# Fitting a helical minibinder to a GNAT acetyltransferase

A surface that mixes carboxylates with aromatic and aliphatic side chains poses a double problem: a binder must cover the nonpolar groups without leaving the charged ones stripped of water and unpaired. The site considered here, on a GNAT-family acetyltransferase from Lactobacillus iners, is such a surface, and the binder is a helical protein of 77 residues.

Target sequence: MSRIYLRKIIPSDIKTLYKWGQDPLYHNTACFEKMTSMAQAKVATDCYMARKYSYAIVLAESKQMVGLIELYNHVPFNGAQPICEVGFLLQKDYWHQGLMKEAIDKIINFAFNKLELKQVWAVTFADNRNAQSFLEKYGFEYVKTVDTFIEEIFRKELYFVLTDR

Starting binder: DKKLPRELLLKAGKISKEYSGNSQIGKEKILKVIEEFSKKNPEIKEVYEQITSLKKEEAYSKYQLIRMINAGLSNLL

Backbone model:
Amino acid sequence: MSRIYLRKIIPSDIKTLYKWGQDPLYHNTACFEKMTSMAQAKVATDCYMARKYSYAIVLAESKQMVGLIELYNHVPFNGAQPICEVGFLLQKDYWHQGLMKEAIDKIINFAFNKLELKQVWAVTFADNRNAQSFLEKYGFEYVKTVDTFIEEIFRKELYFVLTDR
Amino acid sequence: DKKLPRELLLKAGKISKEYSGNSQIGKEKILKVIEEFSKKNPEIKEVYEQITSLKKEEAYSKYQLIRMINAGLSNLL
Repeated sequence: MSRIYLRKIIPSDIKTLYKWGQDPLYHNTACFEKMTSMAQAKVATDCYMARKYSYAIVLAESKQMVGLIELYNHVPFNGAQPICEVGFLLQKDYWHQGLMKEAIDKIINFAFNKLELKQVWAVTFADNRNAQSFLEKYGFEYVKTVDTFIEEIFRKELYFVLTDR
Repeated sequence: DKKLPRELLLKAGKISKEYSGNSQIGKEKILKVIEEFSKKNPEIKEVYEQITSLKKEEAYSKYQLIRMINAGLSNLL
């Protein structure tokens, strides 16, 4: 029995999203939207609610939102067709408890079996050792490092792919 | 040769920072910038066309747009 479930973002999630938007940890590790006002949080929440494959990760026991997981299109290096990238965030209090694996299992099963995708990509910053270790352990294969100027900050991003079968 | 892809990345990054709390506006401005550069450089044009070929229901964020630009140009840098 899974400890979490995925559901669509709802308006009441604004409180949790705002909390994460005020904490530089989530912007620095996952490029989560910075939020310095409730007005900014409202705009961001509305965007998450409108996205096709954006889900709250929710603890089944407490119904607390503890993470966010998304599938979205990505332009591949060779450019032949759109690919699917998984993006994810888990509140720090819930790291290292196997919850991210449970969430990724659900979204990967959906991607491969419901959407019939052949690959799912993931990208993490090189200095995010926890995400890198997780992706490698889960079975993602390293493809490429991209040197990126994001918001006038030099960062290195590691690109990984998981192939069905 | 590397001048235009580098200039594009710098401009996109500056806009992303300026619009950190206004991501929809930032995304629109970055799309305009890559469109302008696509007229000057065929490799940037390919990246621009790949991005704009995505269906509207496959919506992407400002950061995802930045990531697609960087990935598409990585072989030019």

Each step applies one or more edits to the reference, meaning the best design so far, and is judged against it. All structures and outcomes are model predictions, and none has been tested by experiment.

## Helix 4 and the neighbouring helices

Step 1 makes R67V in helix 4, where the binder's arginine forms salt bridges with target Glu85 and Glu157, hydrogen-bonds to Tyr72 and lies against Val123. Swap in valine and the binder ends up weaker in the prediction. Val67 only grazes target His74, Glu157 and Tyr159, and probably lacks both the reach and the charge to engage the carboxylates.

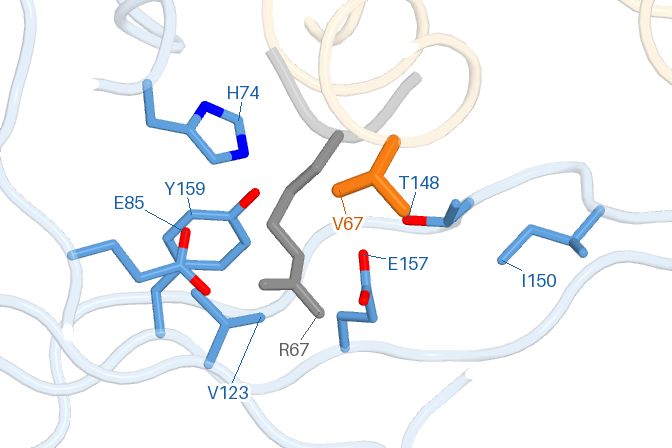
R67V near target Glu85, Val123 and Glu157, with the old side chain gray, the new one orange and target residues blue. Dashes in these pictures mark polar contacts in a single prediction; the text follows the consensus of the predictions, so the two can differ.

Step 2 pairs M68W with N70L in the same helix, where Met68 rests on target His74 and Val75, and Asn70 on target Thr148. The pair is a large predicted loss for binding. The binder can no longer be placed reliably on the target. The bulky indole may not fit, but neither edit is tested alone.

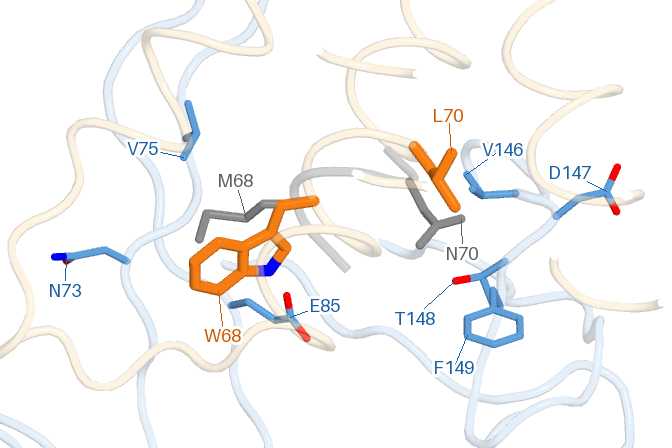
M68W and N70L, with target Asn73, Val75, Thr148 and Phe149.

Step 3 introduces I51E in helix 3, replacing an isoleucine that just brushes target Val75. Toward this target, the edit is predicted to be strongly unfavorable. No trustworthy bound arrangement emerges. So light a contact hardly accounts for this, and a charge in nonpolar surroundings may instead disturb the binder's own packing.

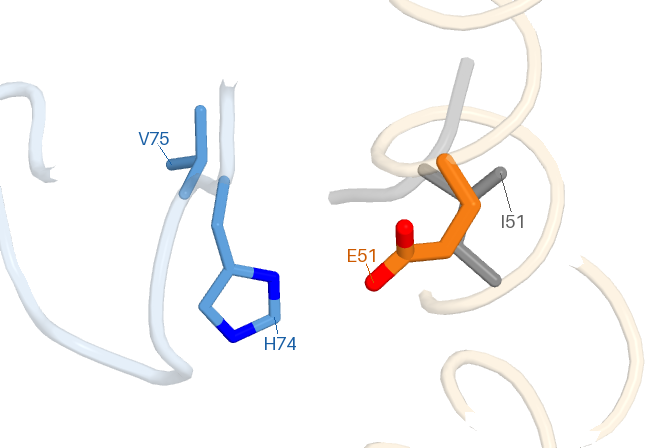
I51E beside target His74 and Val75.

Step 4 combines G13V, S23Y, K62L and Q64D. In helix 1, Gly13 skims target Phe149, Glu151 and Glu152; in helix 2, Ser23 hydrogen-bonds to target Glu33; in helix 4, Lys62 pairs with target Glu151 and Gln64 leans on target Tyr72. Carrying these edits, the binder is expected to bind about as well as the reference, which is retained.

The binder settles differently, with Val13 against target Phe149 and Ile150 and Asp64 salt-bridged to target Arg51, while its Tyr23 and Leu62 find no lasting partner. Gains and losses plausibly cancel.

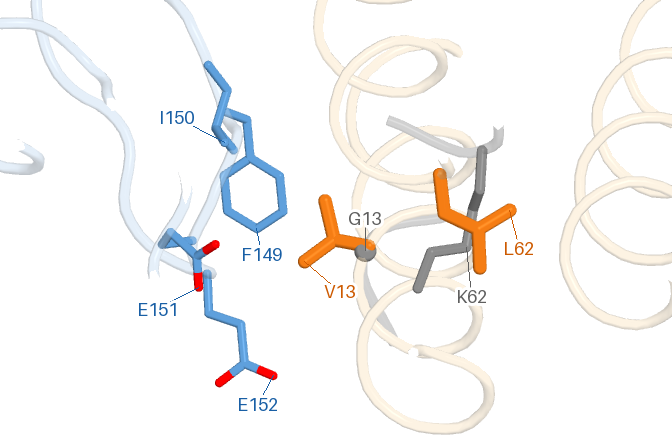
G13V and K62L near target Phe149 to Glu152, with the old binder superimposed on the new pose.

## Helices 2 and 3 and the adjoining loops

Step 5 makes I34M at a helix 2 position with no persistent target contact. The variant shows a predicted affinity gain and becomes the reference. Met34 does not engage the target either, but binder Ser20 now hydrogen-bonds to target Glu151, binder Ile51 closes on target Val75, and binder Lys62 loses its salt bridge. The effect is presumably indirect, with the flexible methionine adjusting how the helices sit together.

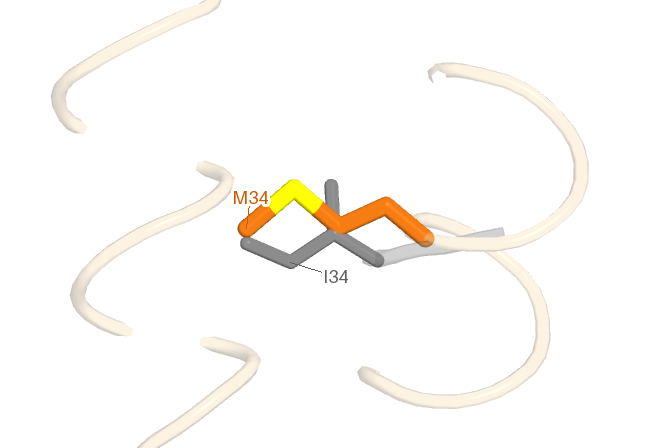
I34M, with no target residue near enough to draw.

Step 6 brings Q50A to helix 3, where the glutamine lies against target Val75. Swapping in alanine is expected to leave the binder stronger, and the edit is kept. Ala50 preserves that contact, while binder Gly13 gains a backbone hydrogen bond with target Glu152 and binder Asn70 a hydrogen bond to target Thr148. A small, helix-favoring residue may allow closer seating.

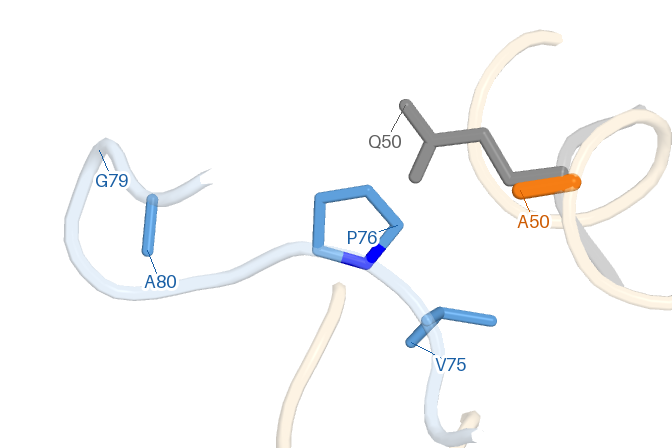
Q50A facing target Val75, Pro76, Gly79 and Ala80.

Step 7 joins N41S, in a loop, to K55F, in helix 3; neither original residue holds on to the target. Make both edits and the modelled binder ends up stronger, so both are carried forward. The new side chains also stay out of the interface. Binder Leu54 now nestles against target Asn73, His74 and Val75, although the hydrogen bonds from binder Gly13 and Ser20 lapse. The contacts do not reveal which edit helps.

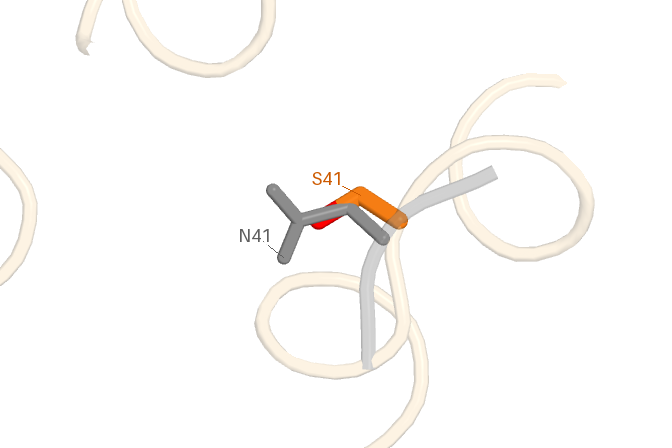
N41S, with no target residue close enough to appear.

Step 8 tests A59V in the loop before helix 4, where the alanine touches target Cys47. On this reference, the edit is a large computed loss for binding. Val59 still meets that cysteine, but the binder moves, and its Lys14, Ser16 and Lys17 give up contacts with target Glu151 and Glu152. In this sequence context, the branched side chain seems to be accommodated at the expense of helix 1.

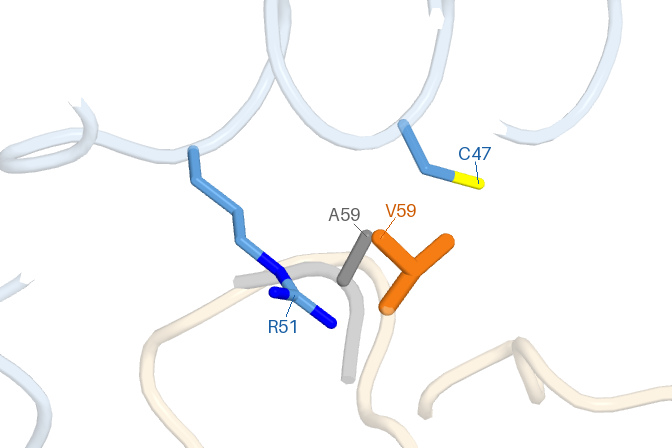
A59V next to target Cys47 and Arg51.

## Helices 1 and 4 along the target's Phe149 strand

Step 9 comprises L10K, G21N, the reversion S41N, and N70L. Binder Leu10 lies on target Phe149, the Gly21 backbone hydrogen-bonds to target Gln40, and Ser41 has no regular partner. Binder Asn70 touches target Thr148 and hydrogen-bonds to the Phe149 backbone. For binding, the set is predicted to be strongly unfavorable.

Lys10 touches target Phe149 and Phe154, and Asn21 keeps its backbone bond, but Leu70 turns to target Val146. Leucine's side chain cannot hydrogen-bond to the strand, a plausible cost that cannot be separated from the other edits.

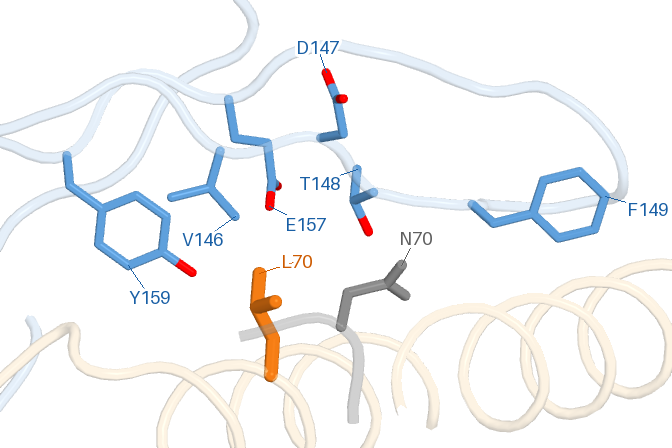
N70L alongside target Val146 to Phe149.

Step 10 applies L10K, L54F, I66L and R67Y. Beforehand, Leu10 contacts target Phe149, Leu54 covers target Asn73 to Val75 and Pro82, Ile66 meets target Ile150, and Arg67 bridges target Glu85 and Glu157. Carrying these edits, the binder is predicted to be far weaker than the reference.

Lys10 and Phe54 make less contact than their predecessors, while Leu66 keeps its partner. Tyr67 reaches target Cys31, Phe125, Ile150 and Glu157 but forms no salt bridge. Together with R67V, this suggests that bulk cannot replace the charge, though the other edits may contribute.

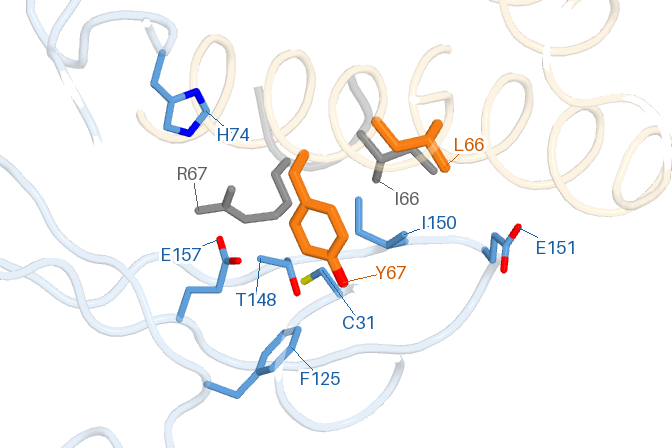
R67Y and I66L among target Cys31, Phe125, Ile150 and Glu157.

Step 11 makes P5V and L9I in helix 1 and N75D in helix 4. Pro5 has no stable target contact, Leu9 grazes target Phe149, and Asn75 hydrogen-bonds to target Lys144 and the Phe77 backbone. This variant gives a predicted gain in affinity and is the new reference.

Ile9 now sits against target Phe149, and Asp75 forms a salt bridge with target Lys144 and a hydrogen bond with Asn78. Val5 stays clear of the target. Both the charge pairing and the closer nonpolar fit could help, but their shares are unresolved.

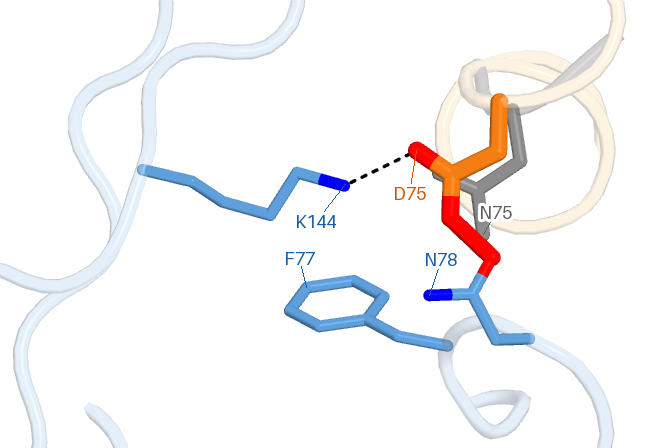
N75D with target Phe77, Asn78 and Lys144.

## The target's Glu33, Val75 and Glu151 loops and their surroundings

Step 12 couples S23E with G72L. Ser23 hydrogen-bonds to target Glu33, and Gly72, in helix 4, lightly contacts target Val75 and Pro76. Swapping in this pair is predicted to leave the binder weaker. Leu72 finds target Val75 and Phe77, but Glu23 puts its negative charge beside target Glu33, and binder Ile9 slips off target Phe149. Repulsion may outweigh the added nonpolar contact, although the leucine could also crowd the interface.

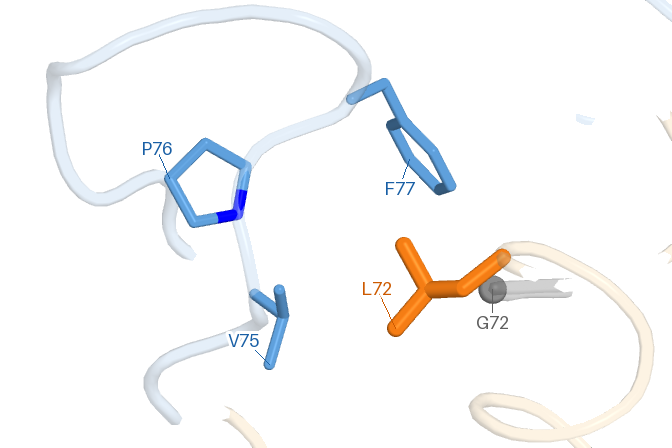
G72L opposite target Val75, Pro76 and Phe77.

Step 13 introduces I9F, K17S, I66L and N70G. Ile9 rests on target Phe149, Lys17 forms a salt bridge with target Glu152, Ile66 skims target Thr148 to Ile150, and Asn70 bonds to that strand's backbone. Put these in and the binder ends up with lower predicted affinity.

Phe9 extends to target Phe154 and Leu66 changes little. Ser17 trades the salt bridge for a hydrogen bond, and Gly70 scarcely reaches the strand. Weaker polar anchoring and glycine's poor helix propensity are both possible causes.

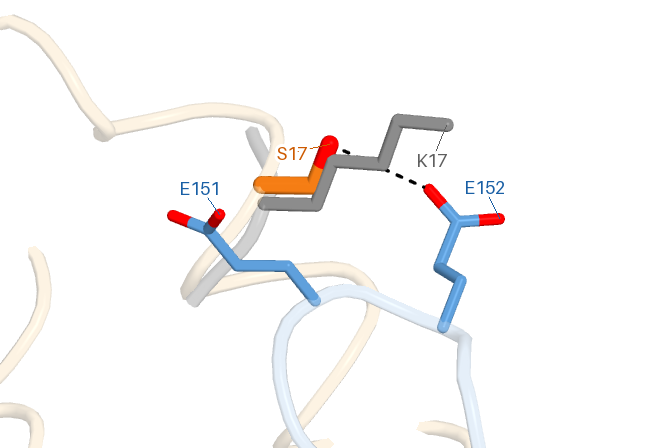
K17S by target Glu151 and Glu152.

Step 14 combines D1N, A59V, K62M and Y63F. Asp1 has no settled target partner, Ala59 touches target Cys47 and bonds through its backbone to Arg51, and Lys62 again pairs with target Glu151. Binder Tyr63 hydrogen-bonds to that glutamate amid target His27, Cys31, Glu33 and Ile150. The combination is a predicted gain for binding, and all four edits are kept.

Phe63 lies among target Cys31, Phe125 and Ile150, a nonpolar setting suited to a ring without a hydroxyl. Asn1 and Met62 make no lasting contact, while binder Gly13 and Ser16 gain hydrogen bonds to the backbone of the target's Glu151 loop. Releasing that glutamate's side chain may let the loop meet helix 1. Val59 retains the alanine's contacts, so its penalty in step 8 appears to depend on context.

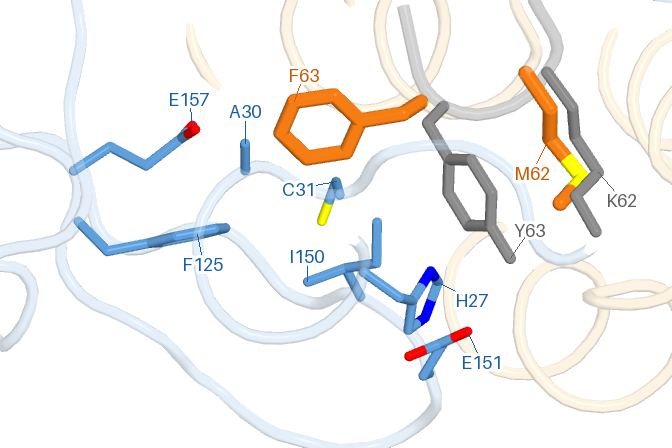
Y63F and K62M near target Cys31, Phe125, Ile150 and Glu151.

Step 15 makes I9Y, Q64R and N70L. Ile9 contacts target Phe149, Gln64 hydrogen-bonds to target Arg51 and leans on Tyr72, and binder Asn70 holds the target's Phe149 backbone. Against this target, the edits are computed to be unfavorable.

Arg64 gains a salt bridge with target Glu85, but Tyr9 only brushes the strand and binder Tyr60 loses contact with target Tyr72 and Asn73. Leu70 touches target Thr148 without the backbone bond. Every design that replaces binder Asn70 fares worse, which suggests that it matters, although it is never edited alone.

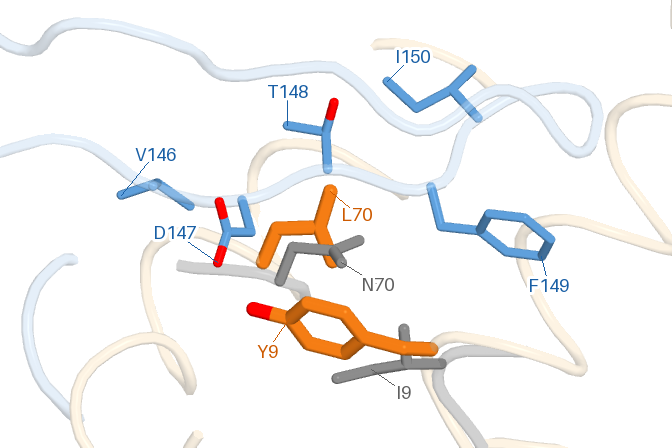
N70L and I9Y along target Val146 to Ile150.

## The interface as a whole

The best design is that of step 14, predicted to be far better than the start, with a confidently modelled interface. It carries D1N, P5V, L9I, I34M, N41S, Q50A, K55F, A59V, K62M, Y63F and N75D.

Final binder: NKKLVRELILKAGKISKEYSGNSQIGKEKILKVMEEFSKKSPEIKEVYEAITSLFKEEVYSMFQLIRMINAGLSDLL

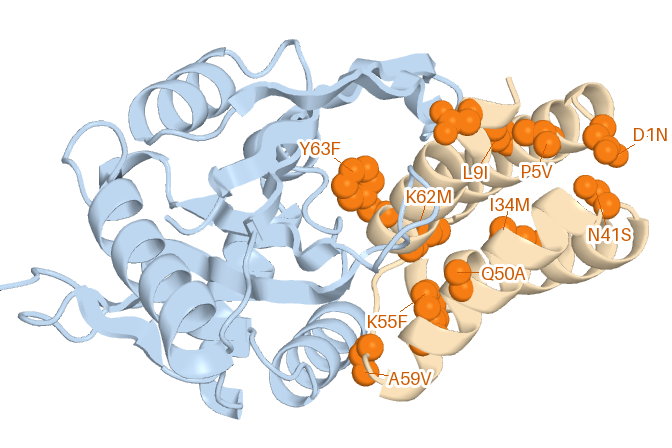
The final complex, with the target pale blue, the binder pale orange and side chains that differ from the start as orange spheres.

The predictions favor an interface built around binder helix 4, with arginine at position 67 to pair with target Glu85 and Glu157. On the less direct evidence of combined edits, they also favor phenylalanine at 63 for the patch around target Phe125, asparagine at 70 for the strand backbone, and aspartate at 75 for target Lys144.

In helix 1, the favored design sets aliphatic residues at 9 and 10 against target Phe149, and its Gly13, Ser16 and Lys17 along the acidic Glu151 loop. In helix 3, it has alanine at 50 and nonpolar residues at 51 and 54 facing target Val75. Methionine at 34 helps without direct contact.

The predictions disfavor removing the charge at 67 or placing glutamate at 51 and, less certainly, an acid at 23, tryptophan at 68, or leucine or glycine at 70. Valine at 59 calls for caution, since its effect appears to depend on the rest of the sequence.